# Fitting an antibody to an arginine-rich zinc finger

Arginine poses two problems for a binder: its charged tip needs water or a polar partner, while its long stem offers surface to bury. This site on a zinc finger DksA/TraR C4-type domain-containing protein presented several arginines, mixed with hydrophobic side chains across loops and helices. Nothing was assayed, and all structures and effects on binding were model predictions.

Target sequence: MVNHRTIEDRNTTLSVEDFAALRENLHEQRLFRQEQLLHLSAAATTRADALLDQRAAAQTEVRVKLAASARMVLADVEAALARMDQGRYGTCHLCRGPIARERLMIVPQARYCARCQQVREAGR

Starting antibody Fv: VH: QVQLQQWGAGLLKPSETLSLTCAVYGGSVRSNVRSWIRQPPGKGLEWIGEINRQYRTLYNPSLKSRVTMSVDTSKNQFSLKVSSVTAADTAVYFCARGRSGSNAMDVWGKGTTVTVSS VL: QSVLTQPPSASGTPGQRVSISCSGSSSNTDDIFVWWYQQLPGTAPKLLIFLNKKRPSGVPDRFSGSKSGTSASLAISGLRSEDEADYYCAAIDEINDLLVFGTGTKVTVL

Computed backbone of the complex, before any changes:
């Protein structure tokens, strides 16, 4: 097999070790978020909080926000793992160019390269 | 002005391989994402797949096992192959280029009618 | 597989305004970009709108795109007989990274 990308793609080429590390990180995040959601669901089923009007309402609002955030992260993490399984990981969803290695090492679930993420945020 | 000219065999028997070629004029085949789209008679558009500037391919999963796309930089062309065709592959096939930064398909070939006989 | 749903047809008389909706599951269109393509009879599609509302050069300003929540819309104001065509929206399926075309809308000028 010839690797004709080595010269031009130093910062965008993921090694076998890089893929393994990113996959492990995504698995750890998946397990953490699944456990977080189970814990938040179990807390929501206790009826003691429902009997304390103001305190229960504030705790419920925080729990709802935390659960929503966890679901969003979990969905992105699961989608990123699926992209790895299908050989699609590391390609920007908008421009179809590579997502930089350094960006993926910080945000393994990223869908957009840095430039396209800025375009998306500016276009809102 | 970038233009795309496409060609390939228009009549196929079941089990044969569809092979289409798209030549790029007024630009480099390496400059943009290259796409293939098809449209069965009387039906809507179906994206087949693309090949990006790093030669990575992305294919519609319904076709993925049968589709191969490639680029020939010496001829400034890109190509589509669809193996094991059936009557369901009868369609007009278009090549297209993706606009830089947004991947909008802003230049299209004129289409190649492909008929798979029974 | 995401589906982008459009009405199968729309019609108007010359000079009127016609709008075409494009809707998918809430995650497909809520925070993503939509493209619009025009296909005149017997021809290849032509890019009409990109990034929800931007027009490439050569597309008249009577074509406008908008997006609100999970729905995108193409409007044709000052309808002309030459606007009789099929119109397709497109978006990227965030789950599978596929480009997905809408079901298509045939616009008829009465």
């Amino acid at each position: 097999m010839v690797n004709h990308r080595t010269i031009e793609d130093r910062n965008t080429t993921l090694s076998v070790e890089d893929f393994a590390a990113l996959r492990e990180n995504l698995h750890e995040q998946r397990l953490f978020r699944q456990e977080q959601l189970l814990h938040l669901s179990a807390a929501a089923t206790t009826r003691a909080d429902a009997l304390l009007d103001q305190r229960a309402a504030a705790q419920t609002e925080v729990r709802v926000k935390l659960a929503a955030s966890a679901r969003m992260v979990l969905a992105d993490v699961e989608a990123a793992l699926a992209r790895m399984d299908q050989g699609r990981y590391g390609t920007c969803h908008l421009c179809r160019g590579p997502i930089a290695r350094e960006r993926l090492m910080i945000v393994p679930q990223a869908r957009y390269c840095a430039r396209c993420q800025q375009v998306r945020e500016a276009g809102r | 002005q970038v233009q795309l000219q496409q060609w390939g065999a228009g009549l196929l028997k079941p089990s044969e391989t569809l092979s289409l070629t798209c030549a790029v004029y007024g630009g480099s085949v390496r400059s943009n994402v290259r796409s293939w789209i098809r449209q069965p008679p009387g039906k809507g558009l179906e994206w087949i797949g693309e090949i990006n500037r790093q030669y990575r391919t992305l294919y519609n999963p319904s076709l993925k096992s049968r589709v191969t796309m490639s680029v020939d930089t010496s001829k400034n062309q890109f190509s589509l192959k669809v193996s094991s065709v059936t009557a369901a592959d009868t369609a007009v096939y278009f090549c297209a280029r993706g606009r830089s930064g947004s991947n909008a398909m802003d230049v299209w070939g004129k289409g190649t009618t492909v008929t798979v006989s029974s | 597989q995401s589906v982008l749903t459009q009405p199968p047809s729309a019609s108007g008389t010359p000079g009127q305004r016609v709008s075409i909706s494009c809707s998918g599951s809430s995650s497909n269109t809520d925070d993503i970009f939509v493209w619009w393509y025009q296909q005149l009879p017997g021809t290849a599609p032509k890019l009409l709108i990109f990034l929800n509302k931007k027009r490439p050069s050569g597309v008249p300003d009577r074509f406008s795109g908008s997006k609100s929540g999970t729905s995108a819309s193409l409007a044709i104001s000052g309808l002309r007989s030459e606007d009789e065509a099929d119109y397709y929206c497109a978006a990227i399926d965030e789950i599978n990274d596929l480009l997905v075309f809408g079901t298509g809308t045939k616009v008829t000028v009465l």

HC and LC mark the antibody's heavy and light chains, and residues without a chain label belong to the target. Numbering is sequential along each chain. Initially, HC V33, HC E50 and HC N52 gathered around R96, while LC F33, LC W35 and LC L51 covered L94. Each variant was built on the running best and compared with it.

## HC S102D

HC S102, in CDR-H3, only grazed L94. Aspartate here was predicted to boost binding, and this variant became the running best. The new side chain remained peripheral, but LC L51 gained contact with V119 and LC I92 with H93. Extra negative charge may have suited the arginine-rich surroundings.

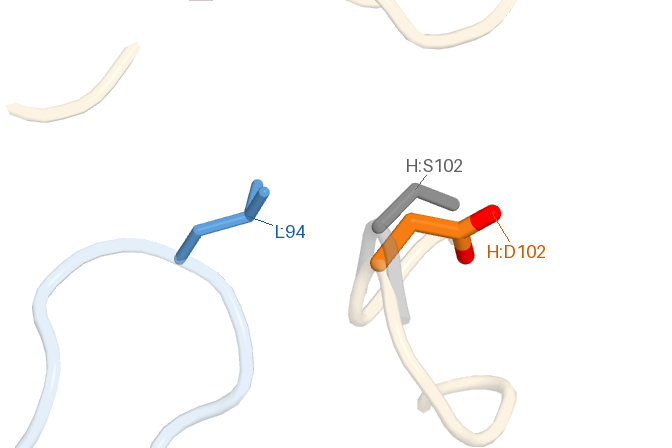
HC S102D near L94, with the old side chain gray, the new one orange and target residues blue. Throughout, dashed lines are the polar contacts of just the one model drawn; some don't hold up in repeat predictions, and the text doesn't count them.

## LC D97W

In CDR-L3, LC D97 formed salt bridges with R83, R88 and R111 and a hydrogen bond with H93. Tryptophan was predicted to weaken binding and was dropped. It lay against R83, H93 and R111, but that packing apparently could not repay the lost polar interactions.

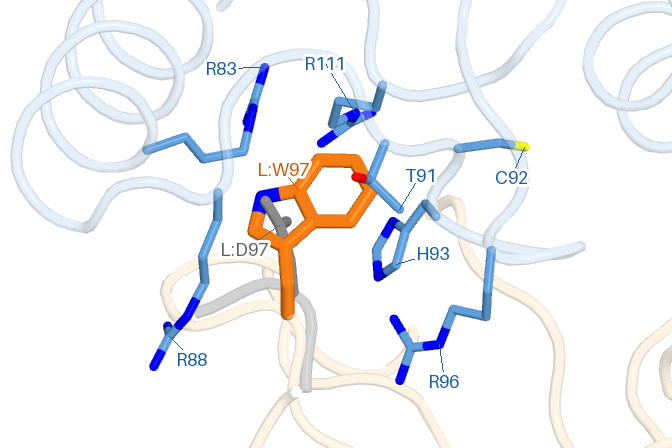
LC D97W among R83, R88, H93, R96 and R111.

## HC L58D and LC E94K

HC L58 rested against R88, and LC E94 made a backbone hydrogen bond with R111. Mutating them to aspartate and lysine, respectively, left predicted binding about the same, so neither was kept. HC D58 formed a salt bridge with R96, while LC K94 hardly reached R111. A gain and a loss may have cancelled.

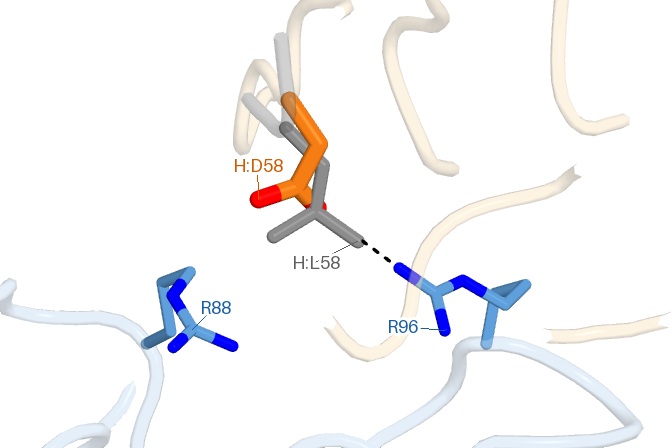
HC L58D beside R88 and R96.

## HC Y55L

HC Y55, in CDR-H2, brushed N3. Leucine was predicted to make little difference and was not adopted. It found no consistent partner, suggesting that the ring contributed little in this design.

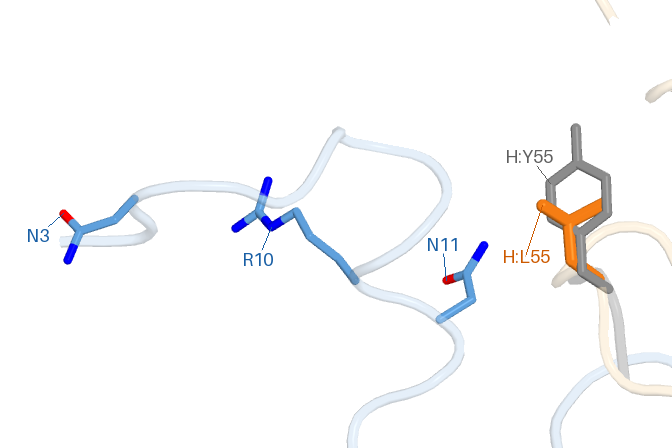
HC Y55L with N3, R10 and N11.

## LC D30S

LC D30, in CDR-L1, had no stable contact with the target. With serine, predicted binding held steady and the running best stood. Serine made no lasting contact either, so this charge was probably dispensable.

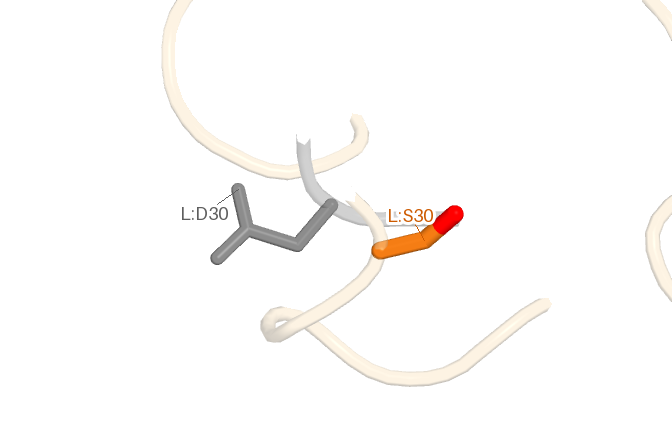
LC D30S, with no target residue close enough to draw.

## LC I95M

LC I95 sat at the edge of R88. Methionine had no clear predicted effect and was set aside. It touched R88 just as lightly, so a longer, more flexible side chain seemed to offer nothing.

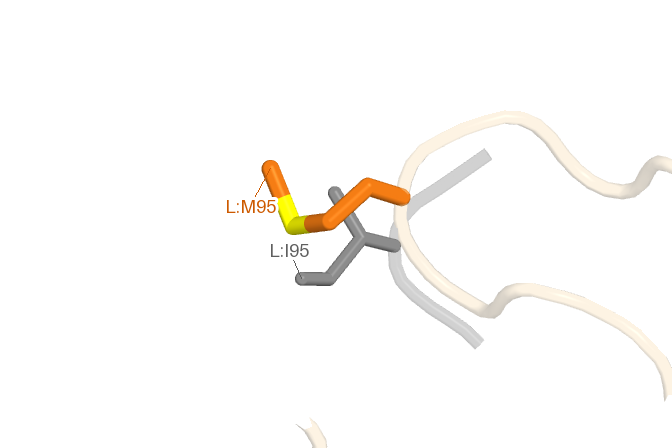
LC I95M, with no target residue within drawing range.

## HC G101S

HC G101 skimmed L94, C95 and C116. Serine was predicted to leave binding essentially unchanged and was not retained. Its contacts with C95, R115 and C116 were faint, consistent with spare room beside this part of CDR-H3.

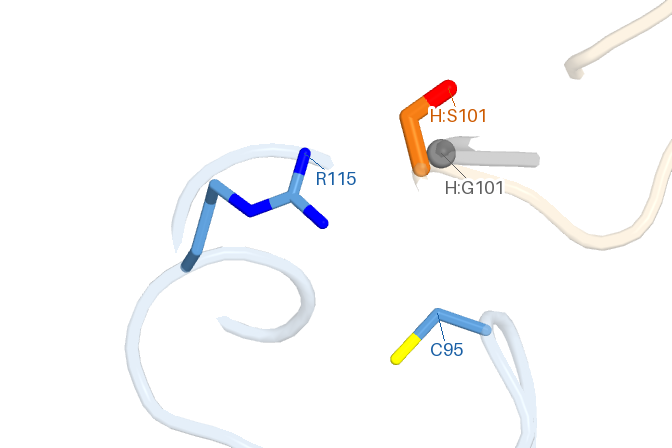
HC G101S near C95 and R115.

## LC E94D and LC D97P

LC E94 had its backbone hydrogen bond with R111, while LC D97 engaged R83, R88, R111 and H93. Shortening the first to aspartate and replacing the second with proline was predicted to strengthen binding. Both mutations entered the running best.

LC P97 gave up the salt bridges but nestled against T91 and H93, preserving a backbone hydrogen bond with R96. LC D94 kept the bond with R111, and LC I95 reached A79. Proline may have steadied a useful loop shape, although this pair alone could not apportion the credit.

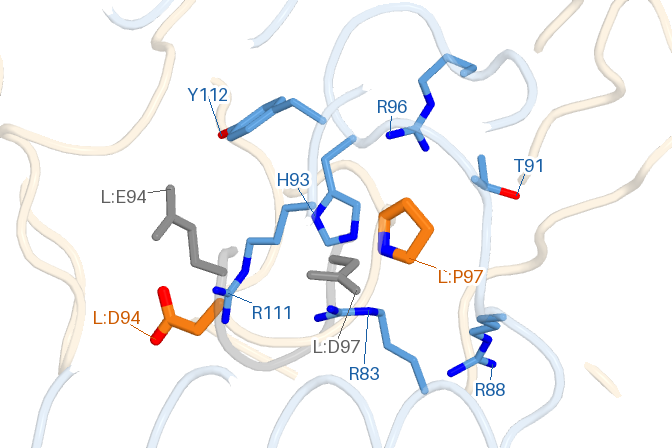
LC D97P and LC E94D with R83, R88, T91, H93, R96 and R111.

## HC N103Q

HC N103, in CDR-H3, leaned on R96. Glutamine, one methylene longer, was predicted to diminish binding and was discarded. It maintained that contact and even added a hydrogen bond to the L94 backbone, so the contacts did not explain the loss.

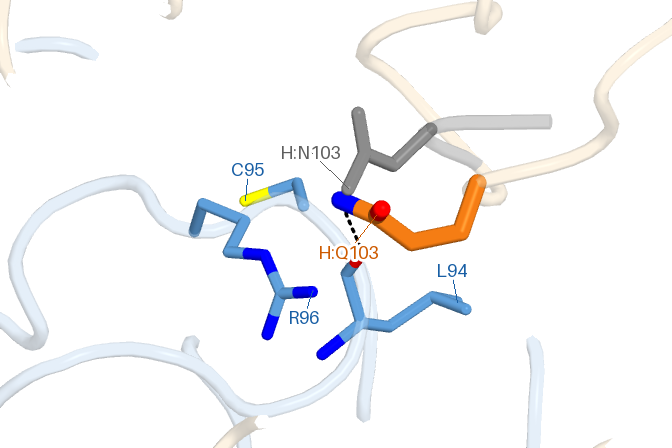
HC N103Q beside L94, C95 and R96.

## HC G101W

Tryptophan replaced HC G101, which lay loosely beside L94, C95 and C116. Predicted binding scarcely moved, and glycine stayed. Despite new contacts elsewhere with I7 and H4, the ring itself only brushed the target, suggesting that it found no pocket.

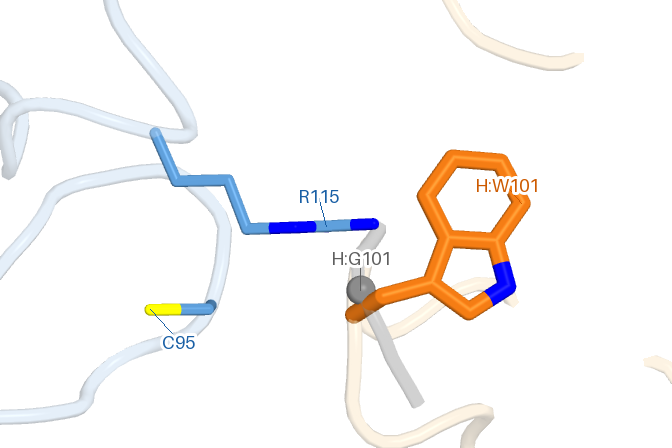
HC G101W near C95 and R115.

## LC P97D

This mutation restored aspartate where LC P97 met T91 and H93, leaving LC D94 in place. It was predicted to weaken binding, so proline remained. Aspartate recovered a salt bridge with R88, but the pose shifted, parting LC I92 from H93 and LC I95 from A79. The loop's fit appeared to matter more than the added charge.

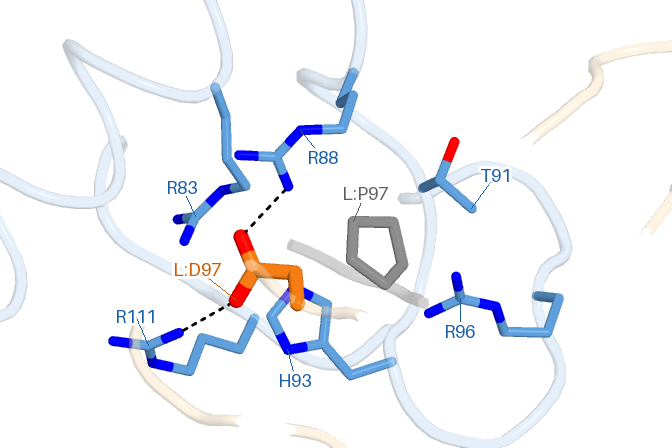
LC P97D among R83, R88, T91, H93, R96 and R111.

## HC E50D and HC R56S

In CDR-H2, HC E50 formed a salt bridge with R96, and HC R56 hydrogen-bonded to the G87 backbone. Aspartate and serine in their places were predicted to bind about equally well and were not carried forward. HC D50 preserved the salt bridge, and HC S56 made a backbone hydrogen bond with R96. Keeping that arginine paired probably made the change tolerable.

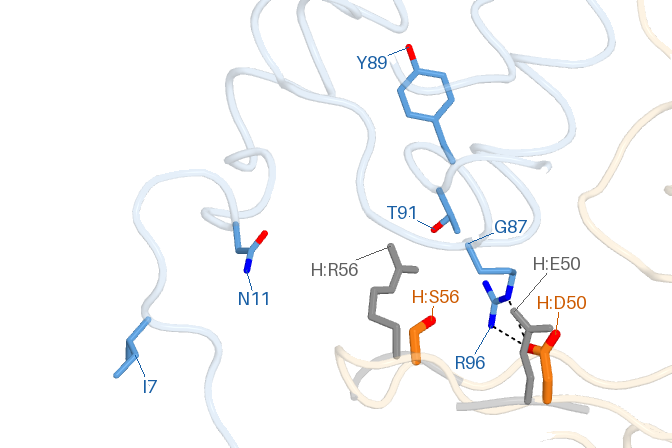
HC R56S and HC E50D with I7, G87, Y89, T91 and R96.

## HC N103P and LC P97D

Proline replaced HC N103, which touched R96, and aspartate replaced LC P97, which touched T91 and H93. The combination was predicted to diminish binding sharply and was rejected. HC P103 contacted L94 and R96, and LC D97 paired with R88, but the pose shifted. The loss exceeded that from LC P97D alone, implicating the heavy-chain proline, perhaps through strain in CDR-H3.

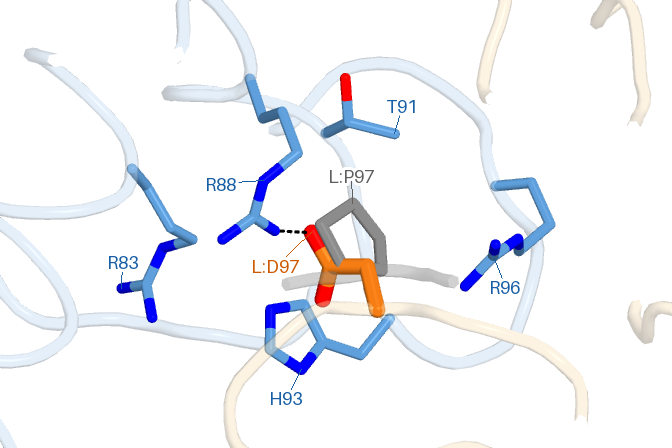
LC P97D with R83, R88, T91, H93 and R96.

## HC G101Y

HC G101, with its faint contacts to L94, C95 and C116, became tyrosine. This was predicted neither to strengthen nor to weaken binding appreciably, and glycine was retained. Tyrosine reached V119 and made a backbone hydrogen bond with R115, gains possibly offset by HC Y55 losing contact with I7.

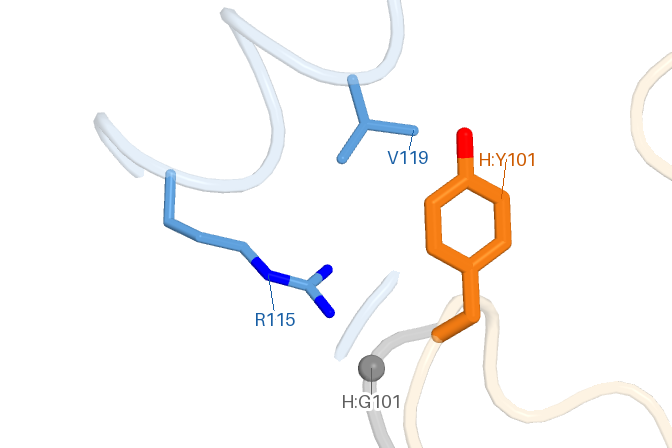
HC G101Y beside R115 and V119.

## HC E50Y and LC N96H

HC E50 paired with the charge of R96, while LC N96 hydrogen-bonded to Q86 and lay against R88. Substituting tyrosine and histidine, respectively, was predicted to weaken binding greatly, and both were dropped. HC Y50 still touched R96 but offered no salt bridge, while LC H96 lost the Q86 bond and only grazed R88. Either mutation, or both, could have been responsible.

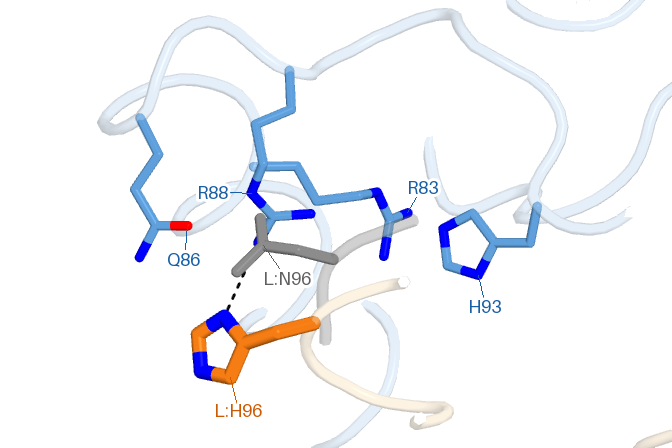
LC N96H among R83, Q86, R88 and H93.

## LC L99E

LC L99, in CDR-L3, lay just within reach of R96. Glutamate left predicted binding roughly level and was not kept. It formed a salt bridge with R96, but that arginine already had HC E50, and a second partner may only have covered its own cost of shedding water.

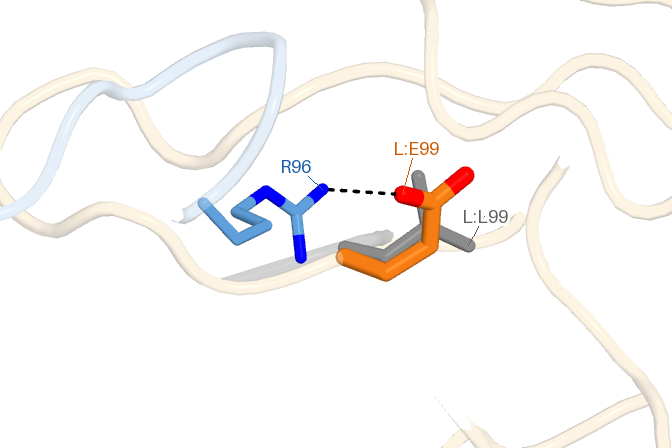
LC L99E beside R96.

## HC Y55L and LC P97S

In the running best, HC Y55 rested on I7, and LC P97 on T91 and H93. Changing them to leucine and serine was predicted to boost binding, and both were carried forward.

LC S97 hydrogen-bonded to H93, contacted R83 and kept the backbone bond with R96, while LC I95 gained a backbone hydrogen bond with Q86. HC L55 merely skimmed I7. Serine seemed the likelier contributor, since HC Y55L alone had been neutral in an earlier design, but it was never tested separately.

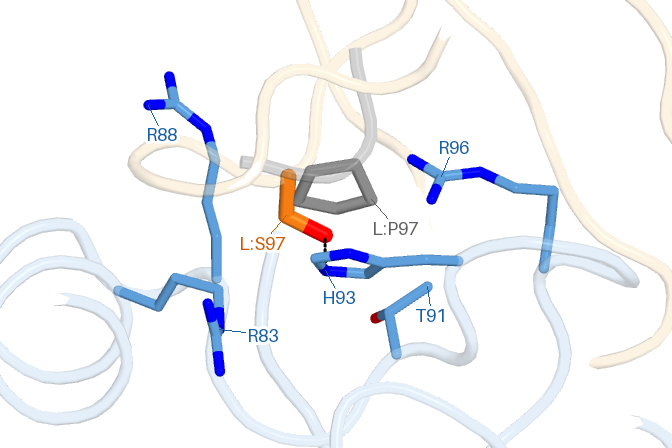
LC P97S with R83, R88, T91, H93 and R96.

## The resulting design

The overall best carried HC Y55L, HC S102D, LC E94D and LC D97S, which together were predicted to strengthen binding greatly over the start.

Final sequence: VH: QVQLQQWGAGLLKPSETLSLTCAVYGGSVRSNVRSWIRQPPGKGLEWIGEINRQLRTLYNPSLKSRVTMSVDTSKNQFSLKVSSVTAADTAVYFCARGRSGDNAMDVWGKGTTVTVSS VL: QSVLTQPPSASGTPGQRVSISCSGSSSNTDDIFVWWYQQLPGTAPKLLIFLNKKRPSGVPDRFSGSKSGTSASLAISGLRSEDEADYYCAAIDDINSLLVFGTGTKVTVL

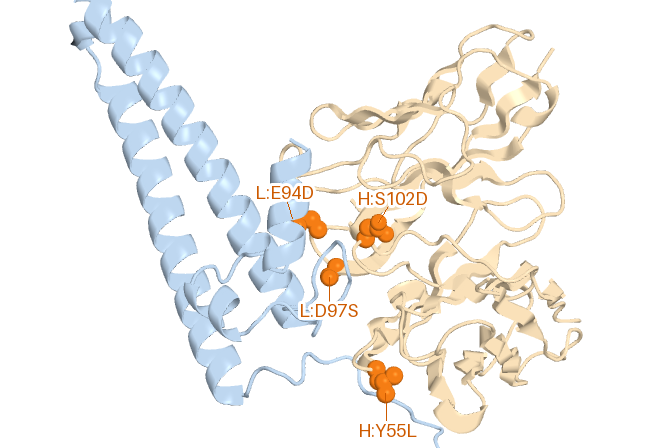
The final complex, with the target pale blue, the binder pale orange and side chains that differ from the start as orange spheres.

## What this target wants from a binder

The predictions favored enclosing R96, with an acid at HC 50, packing from HC V33, HC N103 and LC I92, and a hydrogen bond from HC N52 to its backbone. Hydrophobic LC F33, LC W35 and LC L51 covered the patch formed by L94 and V119, although they were never varied. Acids met other arginines: LC D31 paired with R111, R120 and R124, and LC D94 with R83 and R111. Aspartate was also preferred to serine at HC 102, despite little direct contact.

At LC 97, the predictions favored a compact, uncharged residue beside H93, either serine or proline, at least with LC D94 present. They argued against tryptophan there, glutamine or proline at HC 103, and the combination of HC E50Y with LC N96H. Substitutions at HC 101, LC 30 and LC 95 changed little, and an extra salt bridge did not by itself ensure stronger predicted binding.